Mutating a minibinder against an archaeal HTH-type transcriptional regulator

The target is an archaeal HTH-type transcriptional regulator, or possibly one domain of it.

Target sequence: MKMESIESEFTKFCITSGKGYGLDSLSSKLFSIIYLESSEIALDQLAKITGYSLASVSNKMRLLESFGMVQRIKKPGSKKVFYYMEKDVIKLTKMHFEKIIQAEIEPAKQMMPELITKFKTKKLNKKDKTKLGIIKNYYKQMLGVEEIMIDMIQKLDKLK

Starting binder: DRREIILEIVRDLIELLDIIARARRSSGGSSSSEHIARLREALDRLEDLVESTGDDGDEEEAVQLLFPAIFAASILLSPPMS

All structures and binding effects here are computed, not measured.

The predicted effect of A23L+H35R+A69Y on binding is positive. Binder position 23, on helix 1, goes from grazing target Q141 to packing against it and Y138, while Y69 on helix 3 gains a contact with target F13. R35 on helix 2 keeps the histidine's hydrogen bond to the backbone of target G20. Larger side chains filling empty space may explain the gain, though none is tested alone. This mutant becomes the template, the best design so far, on which new mutations are made.

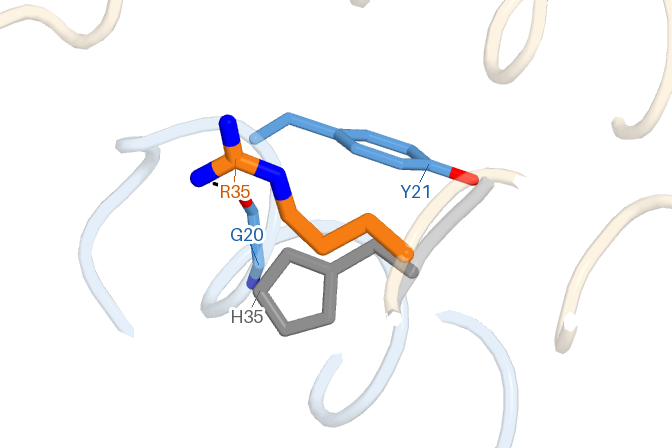
H35R beside target G20 and Y21, with the old side chain gray, the new one orange and target residues blue. Here and below, any dashes link polar atoms that lie close in one sampled model; the description keeps to bonds found in a majority of the models.

Modelling E15R+F67E+A72L suggests that it hurts binding. The binder's F67 sits among hydrophobic target residues, including F31, V89 and L92, where a charge would be costly to bury, and glutamate makes no lasting contact. R15 and L72 loosen their hold on target I148 and Y21 respectively, and the binder shifts. The template stays.

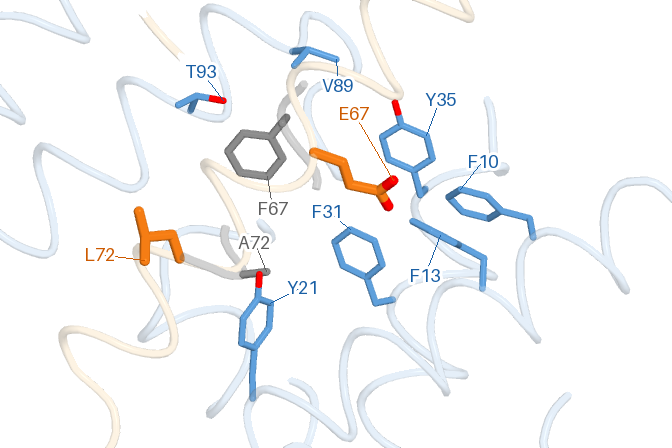
F67E and A72L with target Y21, F31, V89 and T93.

With I6V+A42Y+S74L, the binder is predicted to underperform the template. V6 still meets target L159, and Y42 finds no steady partner. L74 trades serine's hydrogen bond to target H96 for packing against H96 and F97. That trade may be unfavorable, but the contacts give no clear cause.

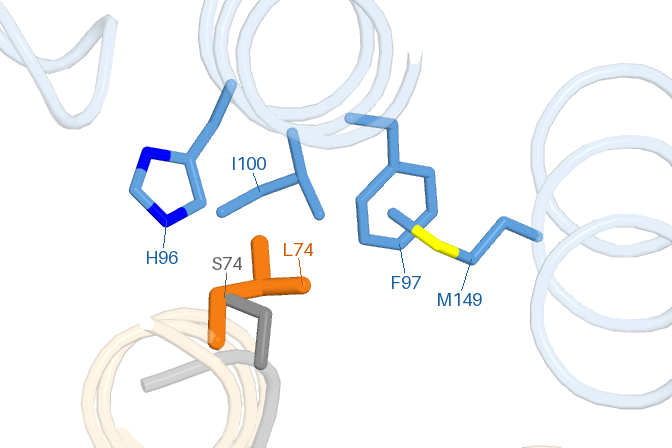
S74L near target H96 and F97.

Predicted binding with I19H+F67L+F71M holds, and the template is unchanged. H19 adds a hydrogen bond to target Q141, while the smaller L67 and M71 cover less of the target than the phenylalanines did, keeping V89, L92, F31 and M69 between them. Gains and losses may be cancelling.

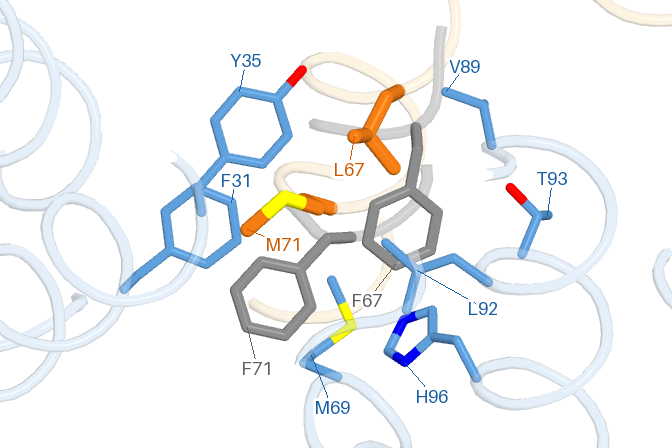
F67L and F71M against target F31, M69, V89 and L92.

The computed effect of I9L+P68E+S74G is positive, making this the new template. L9 keeps target K155 and L156 and adds M152, so leucine's shape may suit this stretch of helix better. E68 gives up proline's packing on target F10 and Y35, and G74 loses the hydrogen bond to target H96, which evidently is dispensable here. Replacing a proline could also steady helix 3.

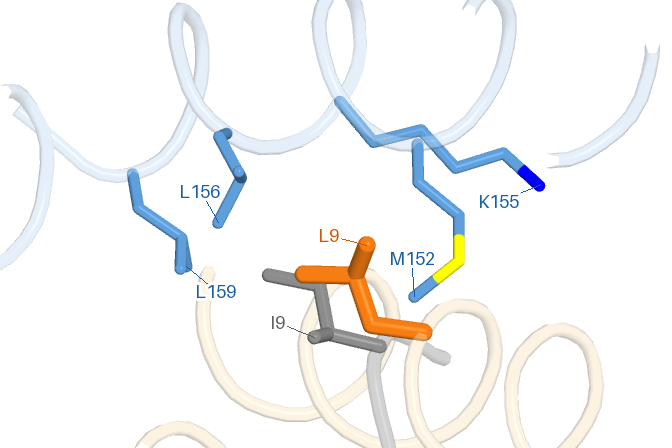
I9L beside target M152, K155 and L156.

L9F+E15T+L16I is predicted to hurt binding badly. F9 leaves target K155 and reaches T93, I16 leaves target V145 for F97 and I148, and T15 only brushes target I148. The binder shifts, and its R2 and I5 lose contacts near the target's C-terminus. The bulky ring may be displacing helix 1.

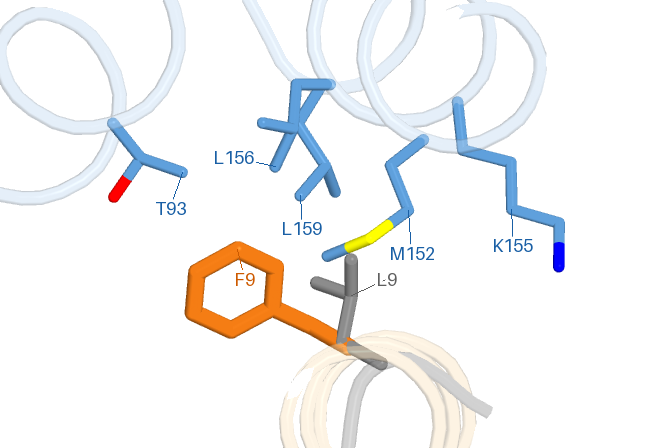
L9F with target T93, M152, K155 and L156.

In the model, R2Q+D12P+R22E falls far below the template. Each mutation removes a polar interaction: R2's hydrogen bond to the target L159 backbone, D12's salt bridge to target K155, and R22's hydrogen bond to target Q141. Proline in the middle of helix 1 is a likely culprit, since it also breaks the helix's own hydrogen bonding.

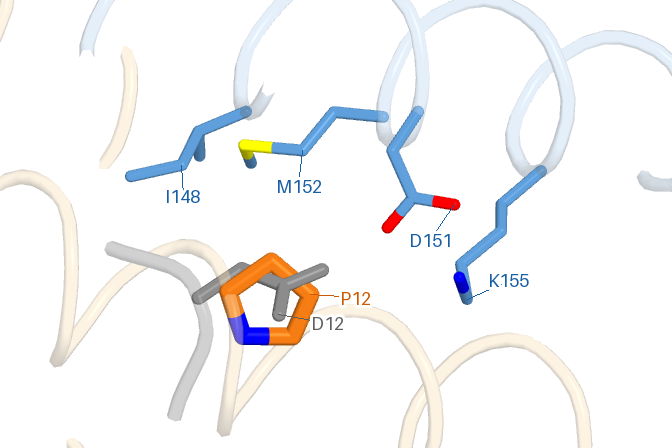
D12P facing target M152 and K155.

Predicted binding with D12W+I19S+P80L worsens sharply. The binder cannot be placed with confidence, so there are no new contacts to read. Tryptophan cannot replace D12's salt bridge, and serine offers little of the surface that I19 lays against target Q141, G144 and V145. The binder's P80, in a loop, had no stable contact to lose.

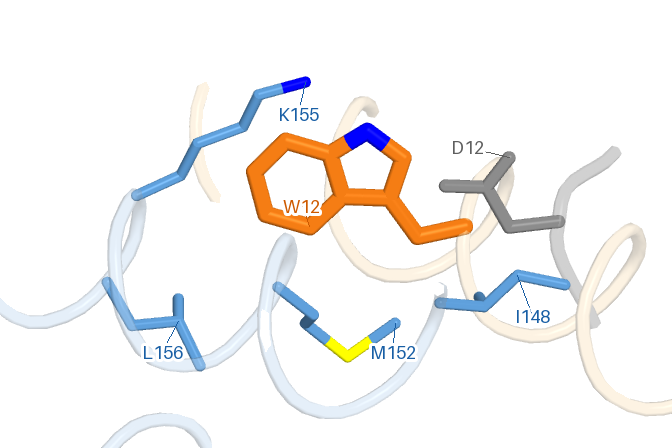
D12W near target I148, M152 and K155.

The expected effect of F67L+I70M+F71M is positive, and all three enter the template. L67 keeps target V89, I90 and T93. M70 retains target T93, F97 and M152 and adds L156, which position 67 releases. M71 stays against target M69 and H96 and gains a backbone hydrogen bond to H96. Flexible methionines may fit this surface well. F67L and F71M were neutral alongside I19H, but the template has also changed, so I70M cannot take sole credit.

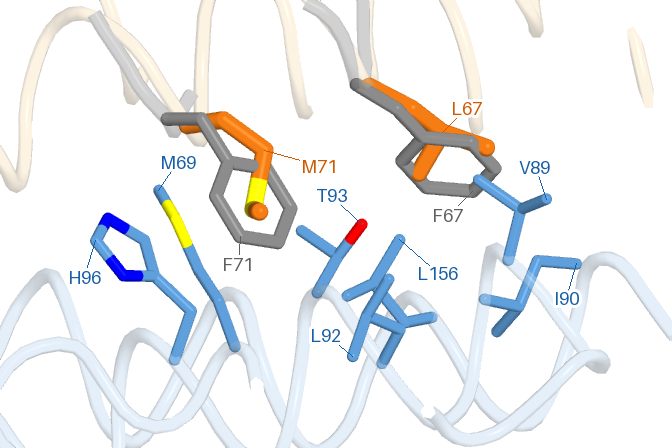
F71M and F67L with target M69, V89, I90, T93 and H96.

By prediction, D12Y+L16A+V63M greatly weakens binding. Y12 spreads over target I148, D151, M152 and K155 but forfeits the salt bridge. A16 touches target I148 and loses leucine's contacts with V145 and M149. M63 gains packing on target L159, which apparently cannot offset those losses along helix 1.

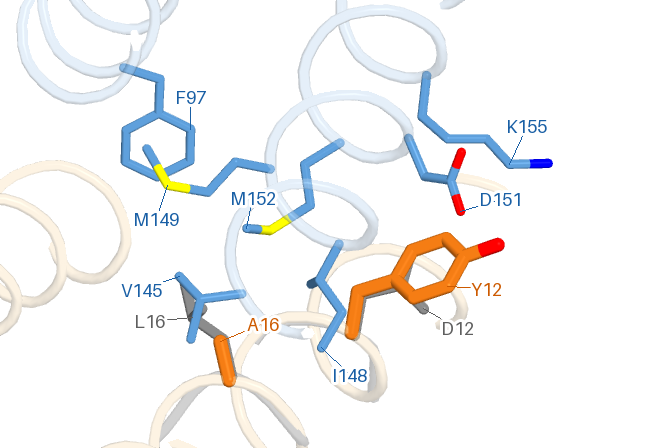
D12Y and L16A with target V145, M149, M152 and K155.

With L9M+R38H+M71H, the binder is expected to underperform the template. M9 keeps leucine's partners and adds target L156, and position 38 loses only a faint contact with target G20. H71 hydrogen bonds to target H96 but leaves T93, while the binder's R35 comes away from target G20, Y21 and G22. Histidine may be too polar here, though the lost helix 2 contacts could matter as much.

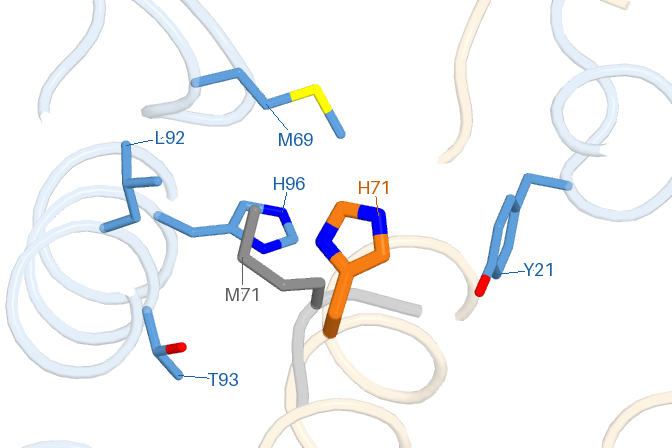
M71H beside target M69, T93 and H96.

Computed binding with L23M+E60D+S78V holds, so the template stays. M23 keeps target Y138 and Q141 but drops M142, and position 60 makes no steady contact either way. V78, in the loop after helix 3, adds target I100 and E104 without a net benefit.

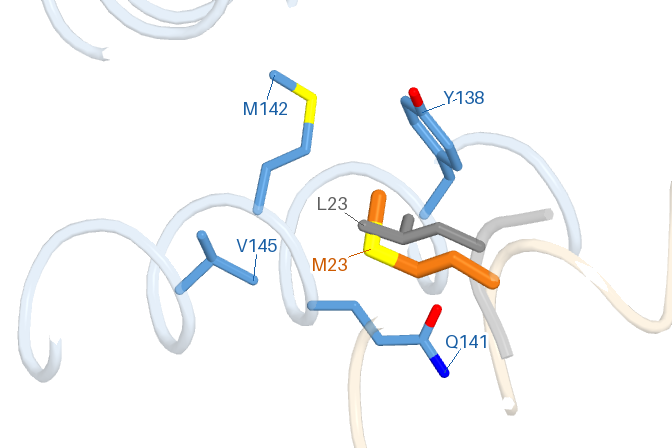
L23M near target Y138, Q141 and M142.

The predicted effect of L9F+L77S+P79K is strongly negative. F9 again leaves target K155 for T93, the binder again shifts, and its E8 loses a salt bridge to target K155. S77 still touches target I100, while K79 loses proline's contact with target E104. Two similar results with different accompanying mutations suggest that phenylalanine fits position 9 poorly.

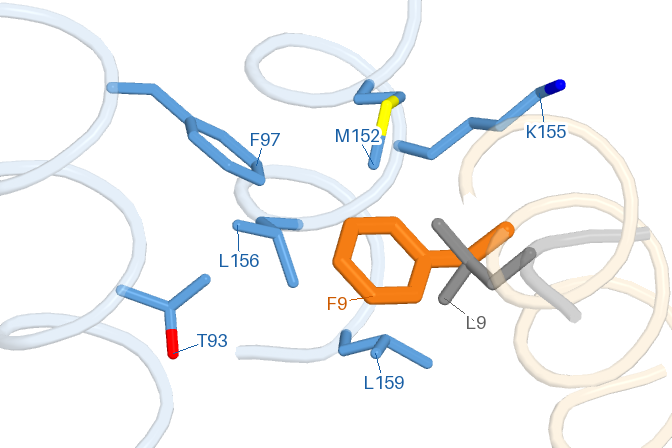
L9F with target T93, F97, M152 and K155.

Modelling I5E+D12K+L13D indicates severe harm to binding, with no reliable placement of the binder. I5 packed against target K158 and L159, and L13 against target M152, and both are now charged. K12 puts a positive charge where aspartate paired with target K155. Any of these could disrupt the binding face of helix 1.

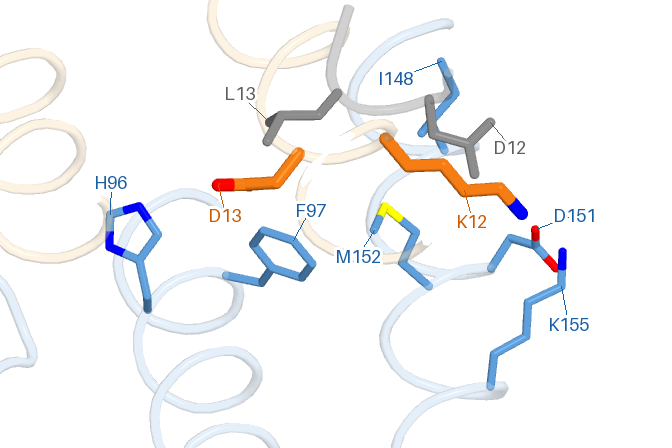
D12K and L13D near target D151, M152 and K155.

With L16W+I19S+L39D, the binder is predicted to trail the template. W16 extends to target I148 and M152 and hydrogen bonds to the V145 backbone, but S19 loses isoleucine's packing on target Q141 and V145. D39, like the leucine before it, only skims target Y21. Lost packing at 19 or crowding at 16 may outweigh the added contacts.

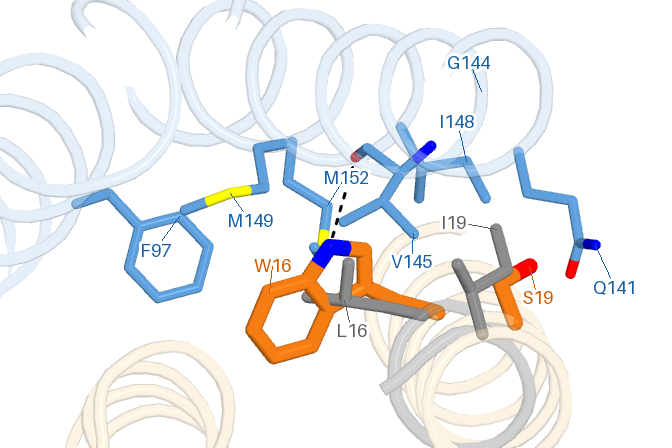
L16W and I19S with target Q141, V145, I148 and M152.

Predicted binding with D12E+R22I+L39I holds, leaving the template in place. E12 preserves the salt bridge to target K155, despite the like charge of target D151 nearby. It is the only replacement at 12 in a mutant that keeps pace, which suggests the acid matters. I22 gives up the hydrogen bond to target Q141, and I39 settles against target Y21.

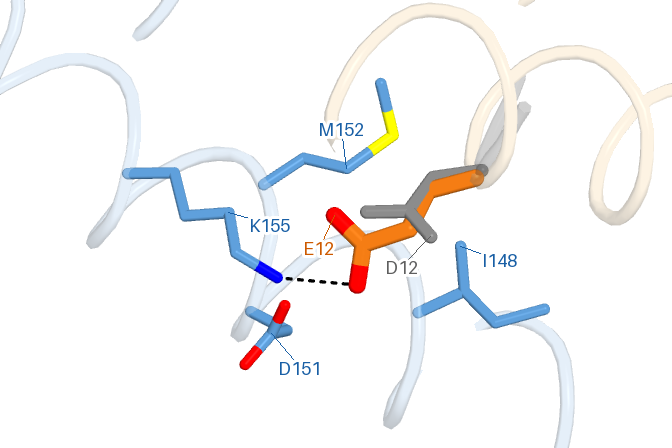
D12E between target D151 and K155.

The modelled effect of R2Q+L23M+M81V is neutral. Q2 exchanges the hydrogen bond to target L159 for packing, M23 again drops target M142, and V81 just reaches target L63. The binder's R22 also loses its hydrogen bond to target Q141. Neither bond seems essential, which points further toward D12P in the earlier R2Q+D12P+R22E result.

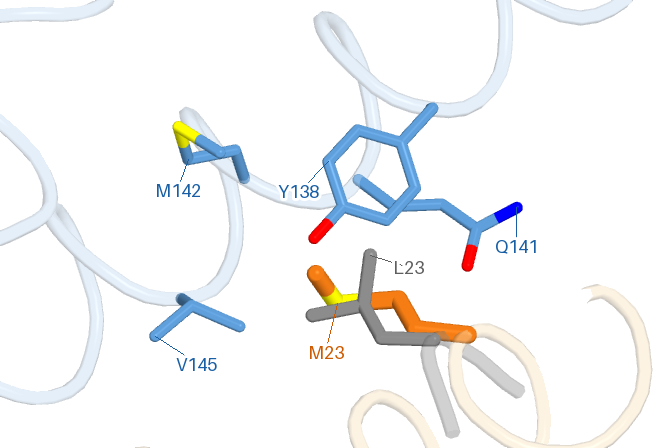
L23M beside target Y138, Q141 and M142.

The best design overall is the template, I9L+A23L+H35R+F67L+P68E+A69Y+I70M+F71M+S74G. It is predicted to bind far better than the starting binder, with a confidently modelled interface.

Final binder: DRREIILELVRDLIELLDIIARLRRSSGGSSSSERIARLREALDRLEDLVESTGDDGDEEEAVQLLLEYMMAAGILLSPPMS

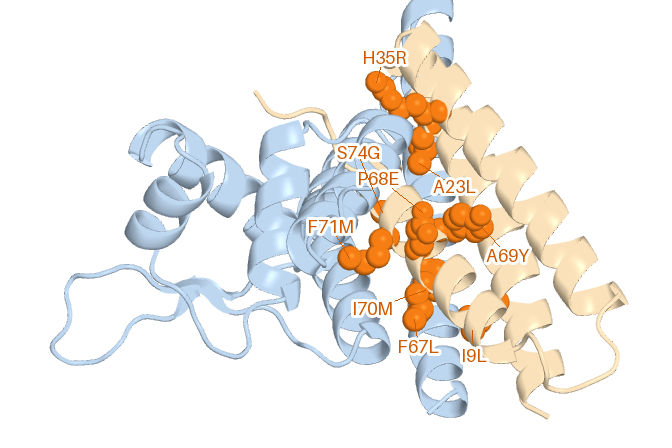
The final complex, with the target pale blue, the binder pale orange and side chains that differ from the start as orange spheres.

The predictions favor a hydrophobic stripe on binder helix 1, made of I5, L9, L13, L16, I19 and L23, running along the target from L159 to Y138. Leucine suits position 9, leucine or methionine suits 23, and position 12 appears to need aspartate or glutamate to pair with target K155. On helix 3, they favor leucine at 67 and methionines at 70 and 71, covering target M69, V89, I90, T93, H96 and F97. The binder's R35 and E68 meet the target around Y21, while the hydrogen bonds from binder R2 and R22 look optional.

They disfavor phenylalanine at binder position 9, losing the acid at 12, shrinking 16 or 19, and putting charged or polar side chains at 5, 13, 67 or 71. Since every mutation was tested in a group, the patterns that recur at 9 and 12 are the best supported.